Improving a nanobody against a GIY-YIG nuclease family protein

The target is a GIY-YIG nuclease family protein from Roseivirga pacifica.

Target sequence: MFFVYVLVSKVDLSTYVGFTSDLEARLKRHNAGETKSLRSKIPLVIAYYEAYRTQEMAIAREQELKKNRSAKERLFNRIFPNGPFV

Starting nanobody sequence: QVQLVESGGGLVQAGGSLRLSCAASGYTVSDYFHGWFRQAPGKEREGVAAMYGRGGYTLYADSVKGRFTISRDKGKNTVYLQMDSLKPEDTATYYCAAGGDDDPGGNYDQWGQGTQVTVSS

Here is the predicted structure of the unmutated complex.
Amino acid sequence: MFFVYVLVSKVDLSTYVGFTSDLEARLKRHNAGETKSLRSKIPLVIAYYEAYRTQEMAIAREQELKKNRSAKERLFNRIFPNGPFV
Amino acid sequence: QVQLVESGGGLVQAGGSLRLSCAASGYTVSDYFHGWFRQAPGKEREGVAAMYGRGGYTLYADSVKGRFTISRDKGKNTVYLQMDSLKPEDTATYYCAAGGDDDPGGNYDQWGQGTQVTVSS
């Protein structure tokens, strides 16, 4: 199984989308500072993940979430609470 | 050119409520993502609530989840933090922050001056 995941930073509540074949190992590497762009945002937690049978499916989904704002917002509006407009 | 001005802080008894406002100028609030941060004396600044995207999805620190609500009013160009069931540990200077029309992982590059919230027992 190949996973597309969403992390949340406990420092600034930012999010990060990635893919991996091993969620636990990948999360540990992120929190060990191995991803340069995320070092200032540690600690990170997994907020969501999806599983795919093939690496190609997971990469395609990851790219969709990274490049298509509407696709990402549709997912995030389902997995995070919406704030009201007044 | 962008400015954020916080208001609504003050002294409140534990269990009480406050509503913080962050008046934005120089941009439209729906075009930016927003966060509320807090810093108590001797502690690091921490994210409390964030609102991203045009749909306005939200994220909260675990310590405030269920008690605090971030919202925005496009007509007033203002972002709010409704704080309910306040506890003494919520005592801090609260800052409003904003970042450009980025994906939710962007950097906050605009900051307010802060407003003090003090919760007494």
């Amino acid at each position: 199984m190949f996973f597309v995941y969403v992390l949340v930073s406990k420092v600034d509540l930012s999010t990060y989308v990635g893919f991996t074949s091993d969620l636990e190992a990948r999360l540990k590497r992120h929190n060990a500072g191995e991803t340069k762009s995320l070092r200032s945002k540690i600690p990170l937690v997994i907020a969501y993940y999806e599983a795919y049978r093939t690496q190609e499916m997971a990469i395609a989904r990851e790219q969709e979430l990274k490049k298509n704002r509407s696709a990402k917002e549709r997912l995030f509006n389902r997995i995070f609470p919406n704030g009201p407009f007044v | 050119q962008v400015q954020l001005v916080e208001s609504g802080g003050g002294l409140v008894q534990a269990g009480g409520s406050l509503r913080l406002s962050c008046a934005a100028s120089g941009y439209t609030v729906s075009d930016y993502f927003h966060g509320w941060f807090r810093q108590a004396p001797g502690k690091e600044r921490e994210g409390v609530a964030a609102m991203y995207g045009r749909g306005g999805y939200t994220l909260y620190a675990d310590s405030v989840k269920g008690r605090f609500t971030i919202s925005r009013d496009k007509g007033k160009n203002t972002v709010y933090l409704q704080m309910d069931s306040l506890k003494p540990e919520d005592t801090a200077t609260y800052y409003c922050a904003a970042g450009g029309d980025d994906d939710p992982g962007g950097n906050y590059d605009q900051w307010g001056q802060g407003t003090q919230v003090t919760v007494s027992s």

All structures and binding outcomes here come from computed models of the complex, not from measurements.

Trial 1 changes the binder's Y to R at position 57, P to S at 104 and G to L at 105, and comes out behind the starting design in the prediction. Y57, in CDR2, originally rests against target F76, N77 and F80, a largely aromatic patch that probably suits a ring better than a charge. The variant cannot be placed reliably, so its contacts are unknown. The starting design remains the template, the best design so far and the basis of the next trial.

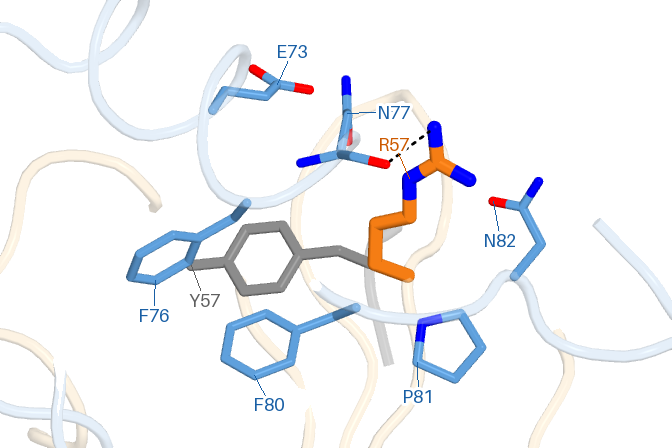
Y to R at position 57 near target F76, N77 and F80, with the old side chain gray, the new one orange and target residues blue. The close-ups each come from a single predicted structure, whose polar contacts are dashed; a bond that most other predictions lack is treated as absent in the text.

Trial 2, L to M at position 59 and D to Q at 103, also falls behind. In the template, L59 meets target V8 and F80, and D103 forms a salt bridge with target K72. Neutral glutamine cannot keep that charge pairing, but the modelled complex is too uncertain to show the cause.

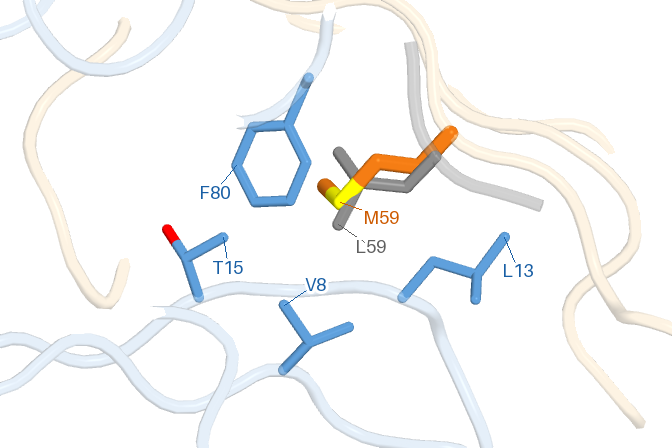
L to M at position 59, with target V8, L13 and F80.

Trial 3 makes M to G at position 51 and Y to W at 108, and comes out ahead. Where tyrosine only grazes target D12, the larger tryptophan lies against it and adds hydrogen bonding, including to its backbone. Position 51 gives up target G83, while binder T58, I70 and R72 gain contacts with target F85. Either substitution could be responsible, and both enter the template.

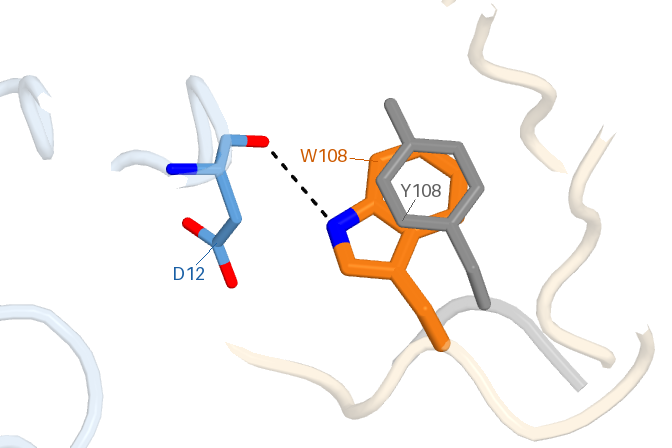
Y to W at position 108, with target D12.

Trial 4, Y to I at both positions 52 and 57, lands far behind. Y52 hydrogen-bonds to the backbone of target L13, and Y57 covers target F76 and F80. Isoleucine offers neither a hydroxyl nor a flat ring, a plausible cost, though the variant has no dependable placement to inspect.

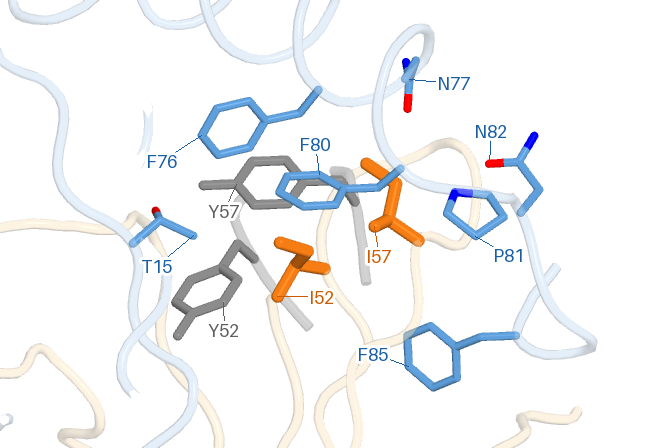
Y to I at positions 52 and 57, with target T15, F76, F80 and F85.

In trial 5, G to L at position 55 and G to K at 56 leave the design behind. L55 reaches target E73, but position 56 loses its backbone hydrogen bond with target F85. This stretch of CDR2 may need glycine's conformational freedom.

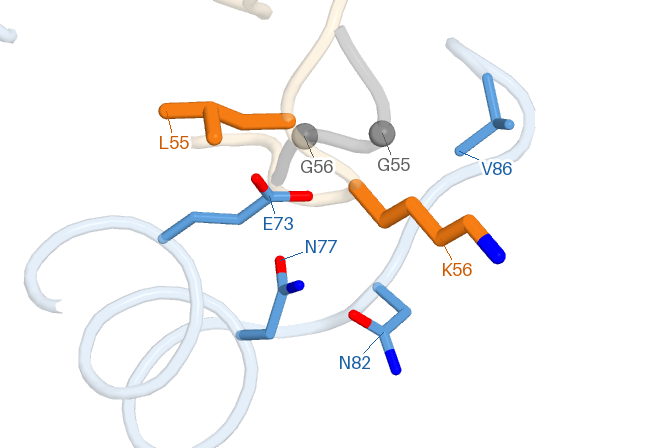
G to L at position 55 and G to K at 56 near target E73 and N77, with the old binder overlaid on the new pose.

Trial 6 pairs R to Y at position 54 with G to Y at 56, and it too trails the template. Y54 leans on target R69, removing a close approach between positive charges. That relief is apparently outweighed, perhaps because position 56 again loses its backbone bond to target F85.

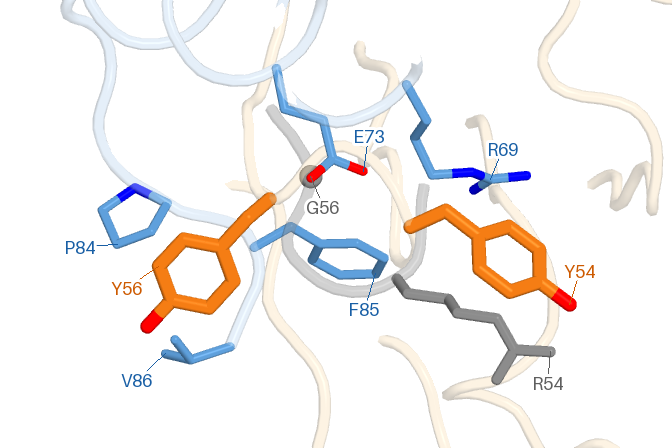
R to Y at position 54 and G to Y at 56, with target R69 and F85.

Trial 7 combines R to S at position 54, L to I at 59 and G to P at 106, and the prediction puts it far ahead. Serine removes the like charge near target R69 and hydrogen-bonds to target E73. Branched I59 adds target V8 to its hydrophobic neighbors, target L13 and F80. P106 keeps a backbone bond to target K41, meets target S14 and may stiffen CDR3, where D101 gains a salt bridge with target K72. The credit cannot be divided, and all three substitutions carry forward.

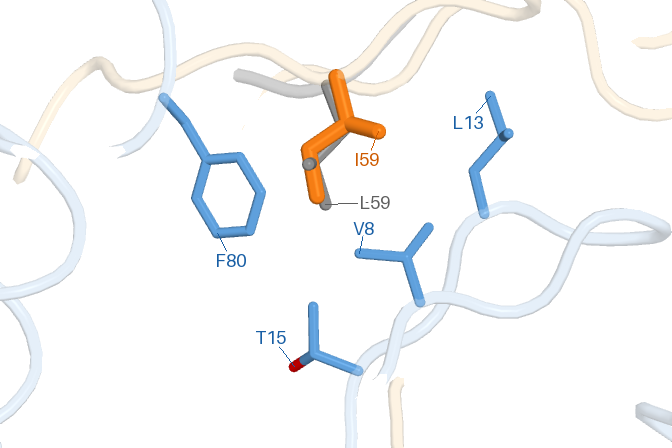
L to I at position 59, with target V8, L13 and F80.

Trial 8, G to D at position 51, D to N at 103 and P to I at 106, drops far behind. In this template, D103 touches target Y16, bonds to the backbone of target V17 and pairs with target K66. Asparagine, similar in size but neutral, holds none of these, suggesting that charge matters. D51 finds no lasting partner, and I106 loses target S14.

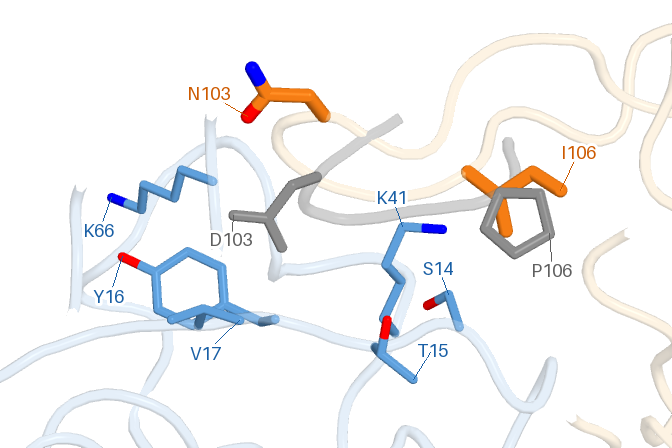
D to N at position 103 and P to I at 106, with target S14, Y16 and K66.

Trial 9 makes Y to H at position 52, T to D at 58 and D to H at 103, and finishes far behind. H103 retains target Y16 and V17 but lacks the salt bridge to target K66. D58 loses the hydrogen bonding to target P81, and H52 merely brushes target R69.

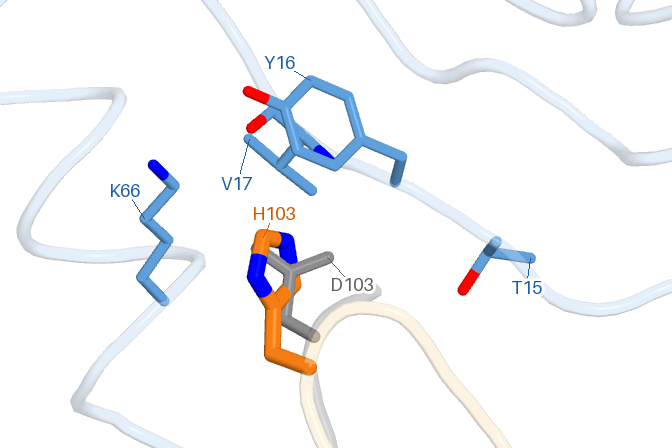
D to H at position 103, with target Y16, V17 and K66.

With G to I at position 51, Y to W at 57 and T to D at 58, trial 10 is also far behind. W57 keeps the tyrosine's partners and adds target E73, but I51 makes no stable contact. D58 again loses its hold on the backbone of target P81, a likely cost.

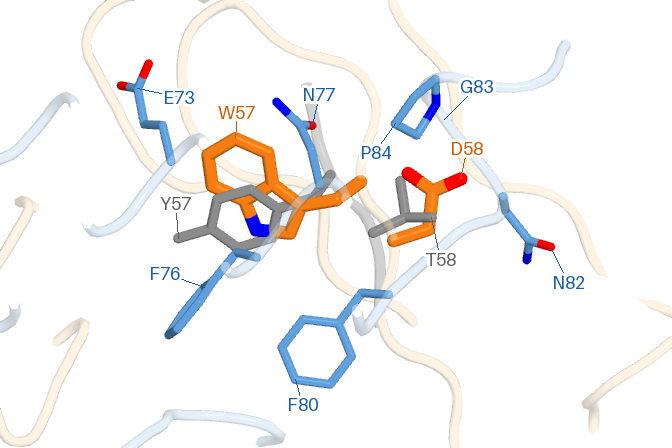
Y to W at position 57 and T to D at 58, with target F76, F80 and N82.

Trial 11 changes G to S at position 55, Y to W at 57 and P to G at 104, and comes out far behind. The proline ring nestles among target Y16, S37, L38 and K41. Glycine cannot fill that space, and neighboring D103 loses its contacts too, so proline may hold the loop in place. S55 also forfeits backbone bonds to target E73 and N77, while W57 stays on the aromatic patch.

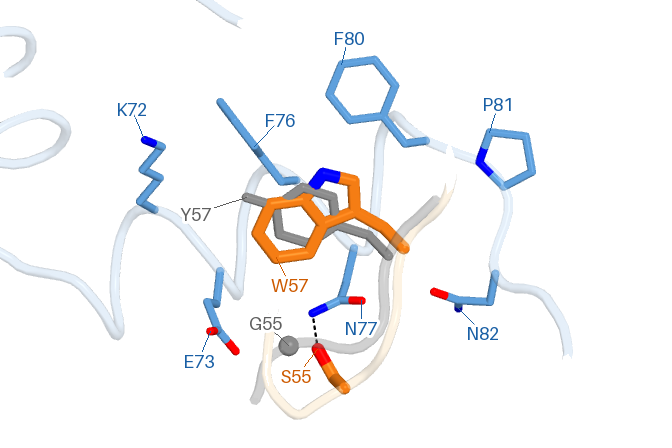
G to S at position 55 and Y to W at 57, with target E73, F76 and N77.

Trial 12, A to M at position 50, Y to Q at 52 and S to R at 54, moves ahead. M50 keeps the contact with target L13. Q52 hydrogen-bonds to target E73, where tyrosine only skims target F85, and R54 forms a salt bridge with the same glutamate. Arginine here sits near a like charge in earlier templates, so its value seems to depend on its surroundings. All three substitutions join the template.

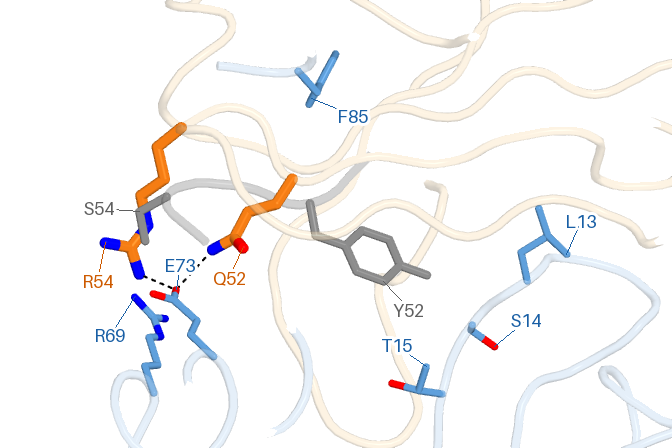
Y to Q at position 52 and S to R at 54, with target R69 and E73.

In trial 13, G to V at position 56, D to E at 103 and P to A at 104 put the design far behind. V56 gains contacts with target N77, N82, G83 and F85, but E103 has no consistent partner and A104 manages only a backbone bond to target K41. The CDR3 losses appear to dominate.

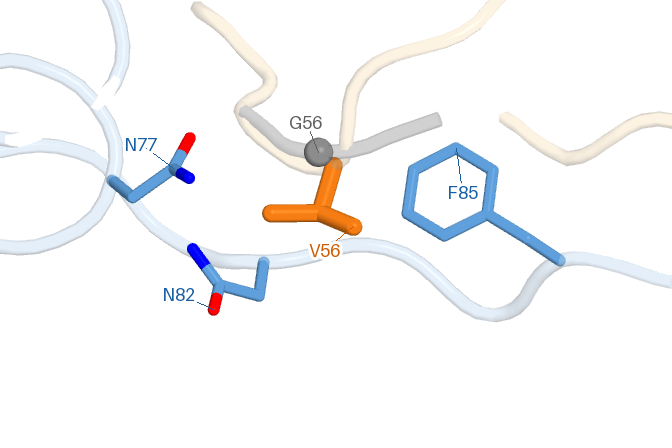
G to V at position 56, with target N77, N82 and F85.

Trial 14 makes G to S at position 53, D to E at 103 and G to D at 105, and ends far behind. S53 stays peripheral. Both new acids pair with target K72, but position 103 leaves target Y16, V17 and K66. That site seems to require aspartate's length as well as its charge.

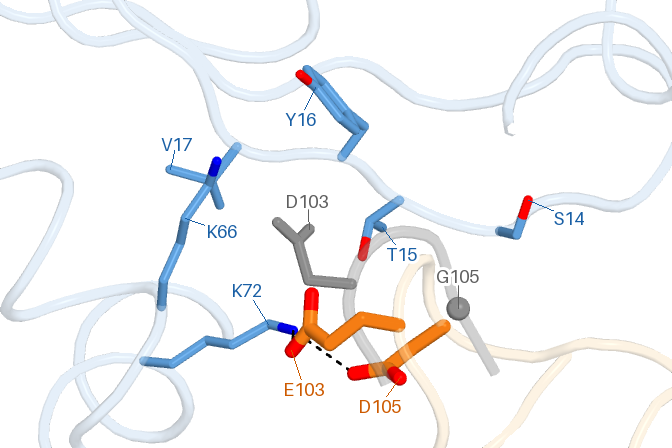
D to E at position 103 and G to D at 105, with target Y16, K66 and K72.

Trial 15, M to A at position 50, G to M at 51 and Q to Y at 52, falls far behind. These restored starting residues keep the contacts with target L13 and E73 and regain target G83. Elsewhere, some hydrogen bonding to target N77 and T15 disappears, but the contacts do not clearly explain so large a drop.

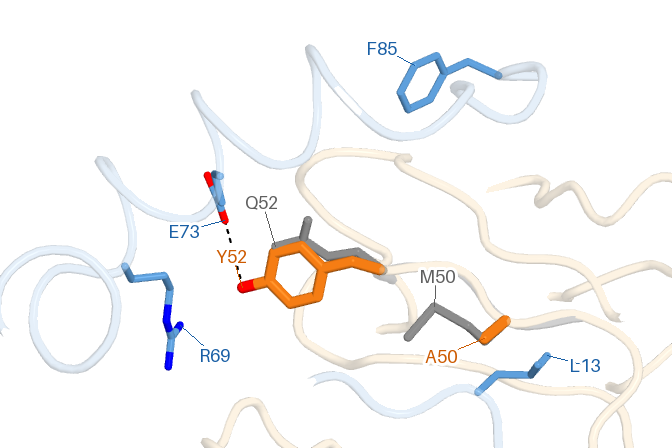
M to A at position 50 and Q to Y at 52, with target L13 and E73.

Trial 16 pairs Q to N at position 52 with G to Q at 105, and the prediction places it far behind. Asparagine, a carbon shorter, apparently cannot reach far enough to bond with target E73. Q105 touches target K41 but surrenders glycine's backbone bonding to target T15.

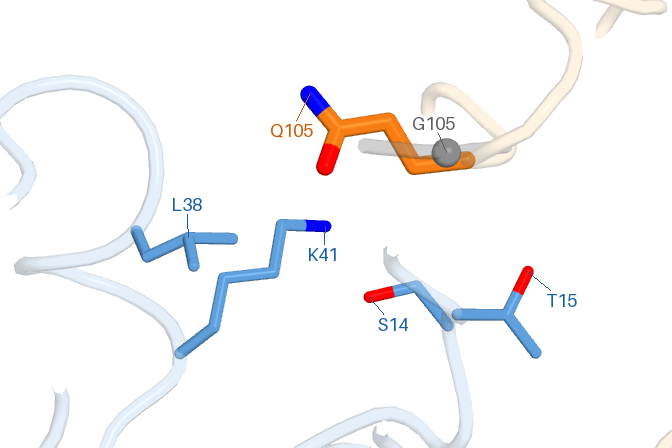
G to Q at position 105, with target T15 and K41.

Trial 17 changes D to R at position 101, P to L at 104 and G to D at 105, and comes out far behind. Reversing the charge at 101 removes the salt bridges to target R69 and K72, and L104 leaves the proline's niche. D105 pairs with target K41 but loses its bonding to target T15 and approaches the like-charged target D12.

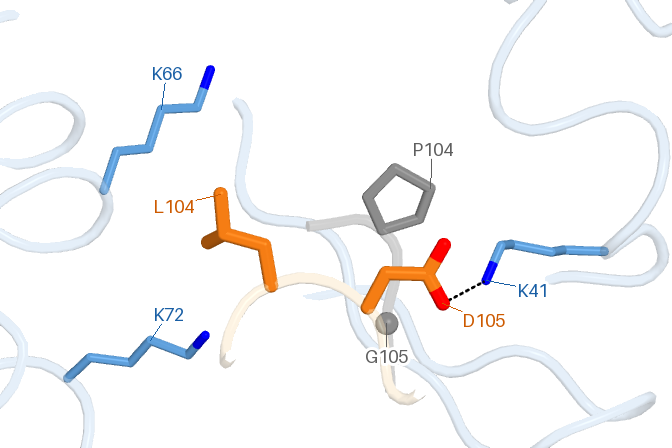
P to L at position 104 and G to D at 105 near target K41, K66 and K72, with the old binder overlaid on the new pose.

The best design is the template from trial 12, far ahead of the start and with a confidently predicted interface. It differs from the start by M50, G51, Q52, I59, P106 and W108.

Final nanobody sequence: QVQLVESGGGLVQAGGSLRLSCAASGYTVSDYFHGWFRQAPGKEREGVAMGQGRGGYTIYADSVKGRFTISRDKGKNTVYLQMDSLKPEDTATYYCAAGGDDDPGPNWDQWGQGTQVTVSS

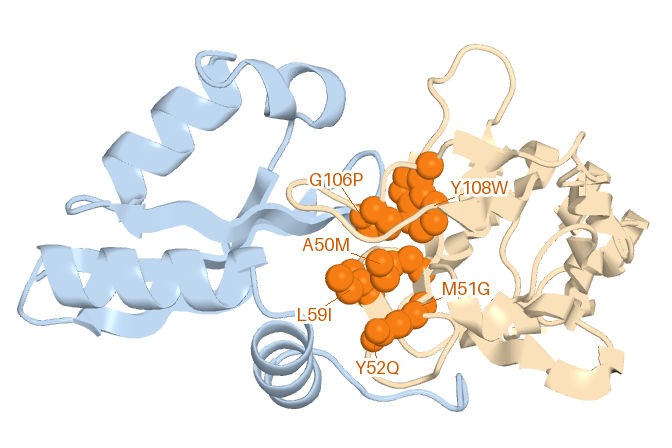
The final complex, with the target pale blue, the binder pale orange and side chains that differ from the start as orange spheres.

Because substitutions always come in groups, the preference at each position is an inference. In CDR3, the predictions favor an acid at 101 facing target R69 and K72, and a short acid at 103 beside target Y16, V17 and K66. They favor compact prolines at 104 and 106 around a glycine whose backbone bonds to target T15, and a large hydrogen-bonding ring at 108 against target D12.

In CDR2, they favor hydrophobic side chains at 50 and 59 around target L13, long hydrogen-bond donors at 52 and 54 for target E73, tyrosine at 57 on target F76 and F80, and threonine at 58 for the backbone of target P81. Framework residues 69 to 72 hold the target's tail, P84 to V86.

The predictions disfavor replacing Y57, D103 or P104, placing an acid at 58, or adding side chains to the glycines at 51, 55, 56 and 105, even when the new residue makes contacts of its own.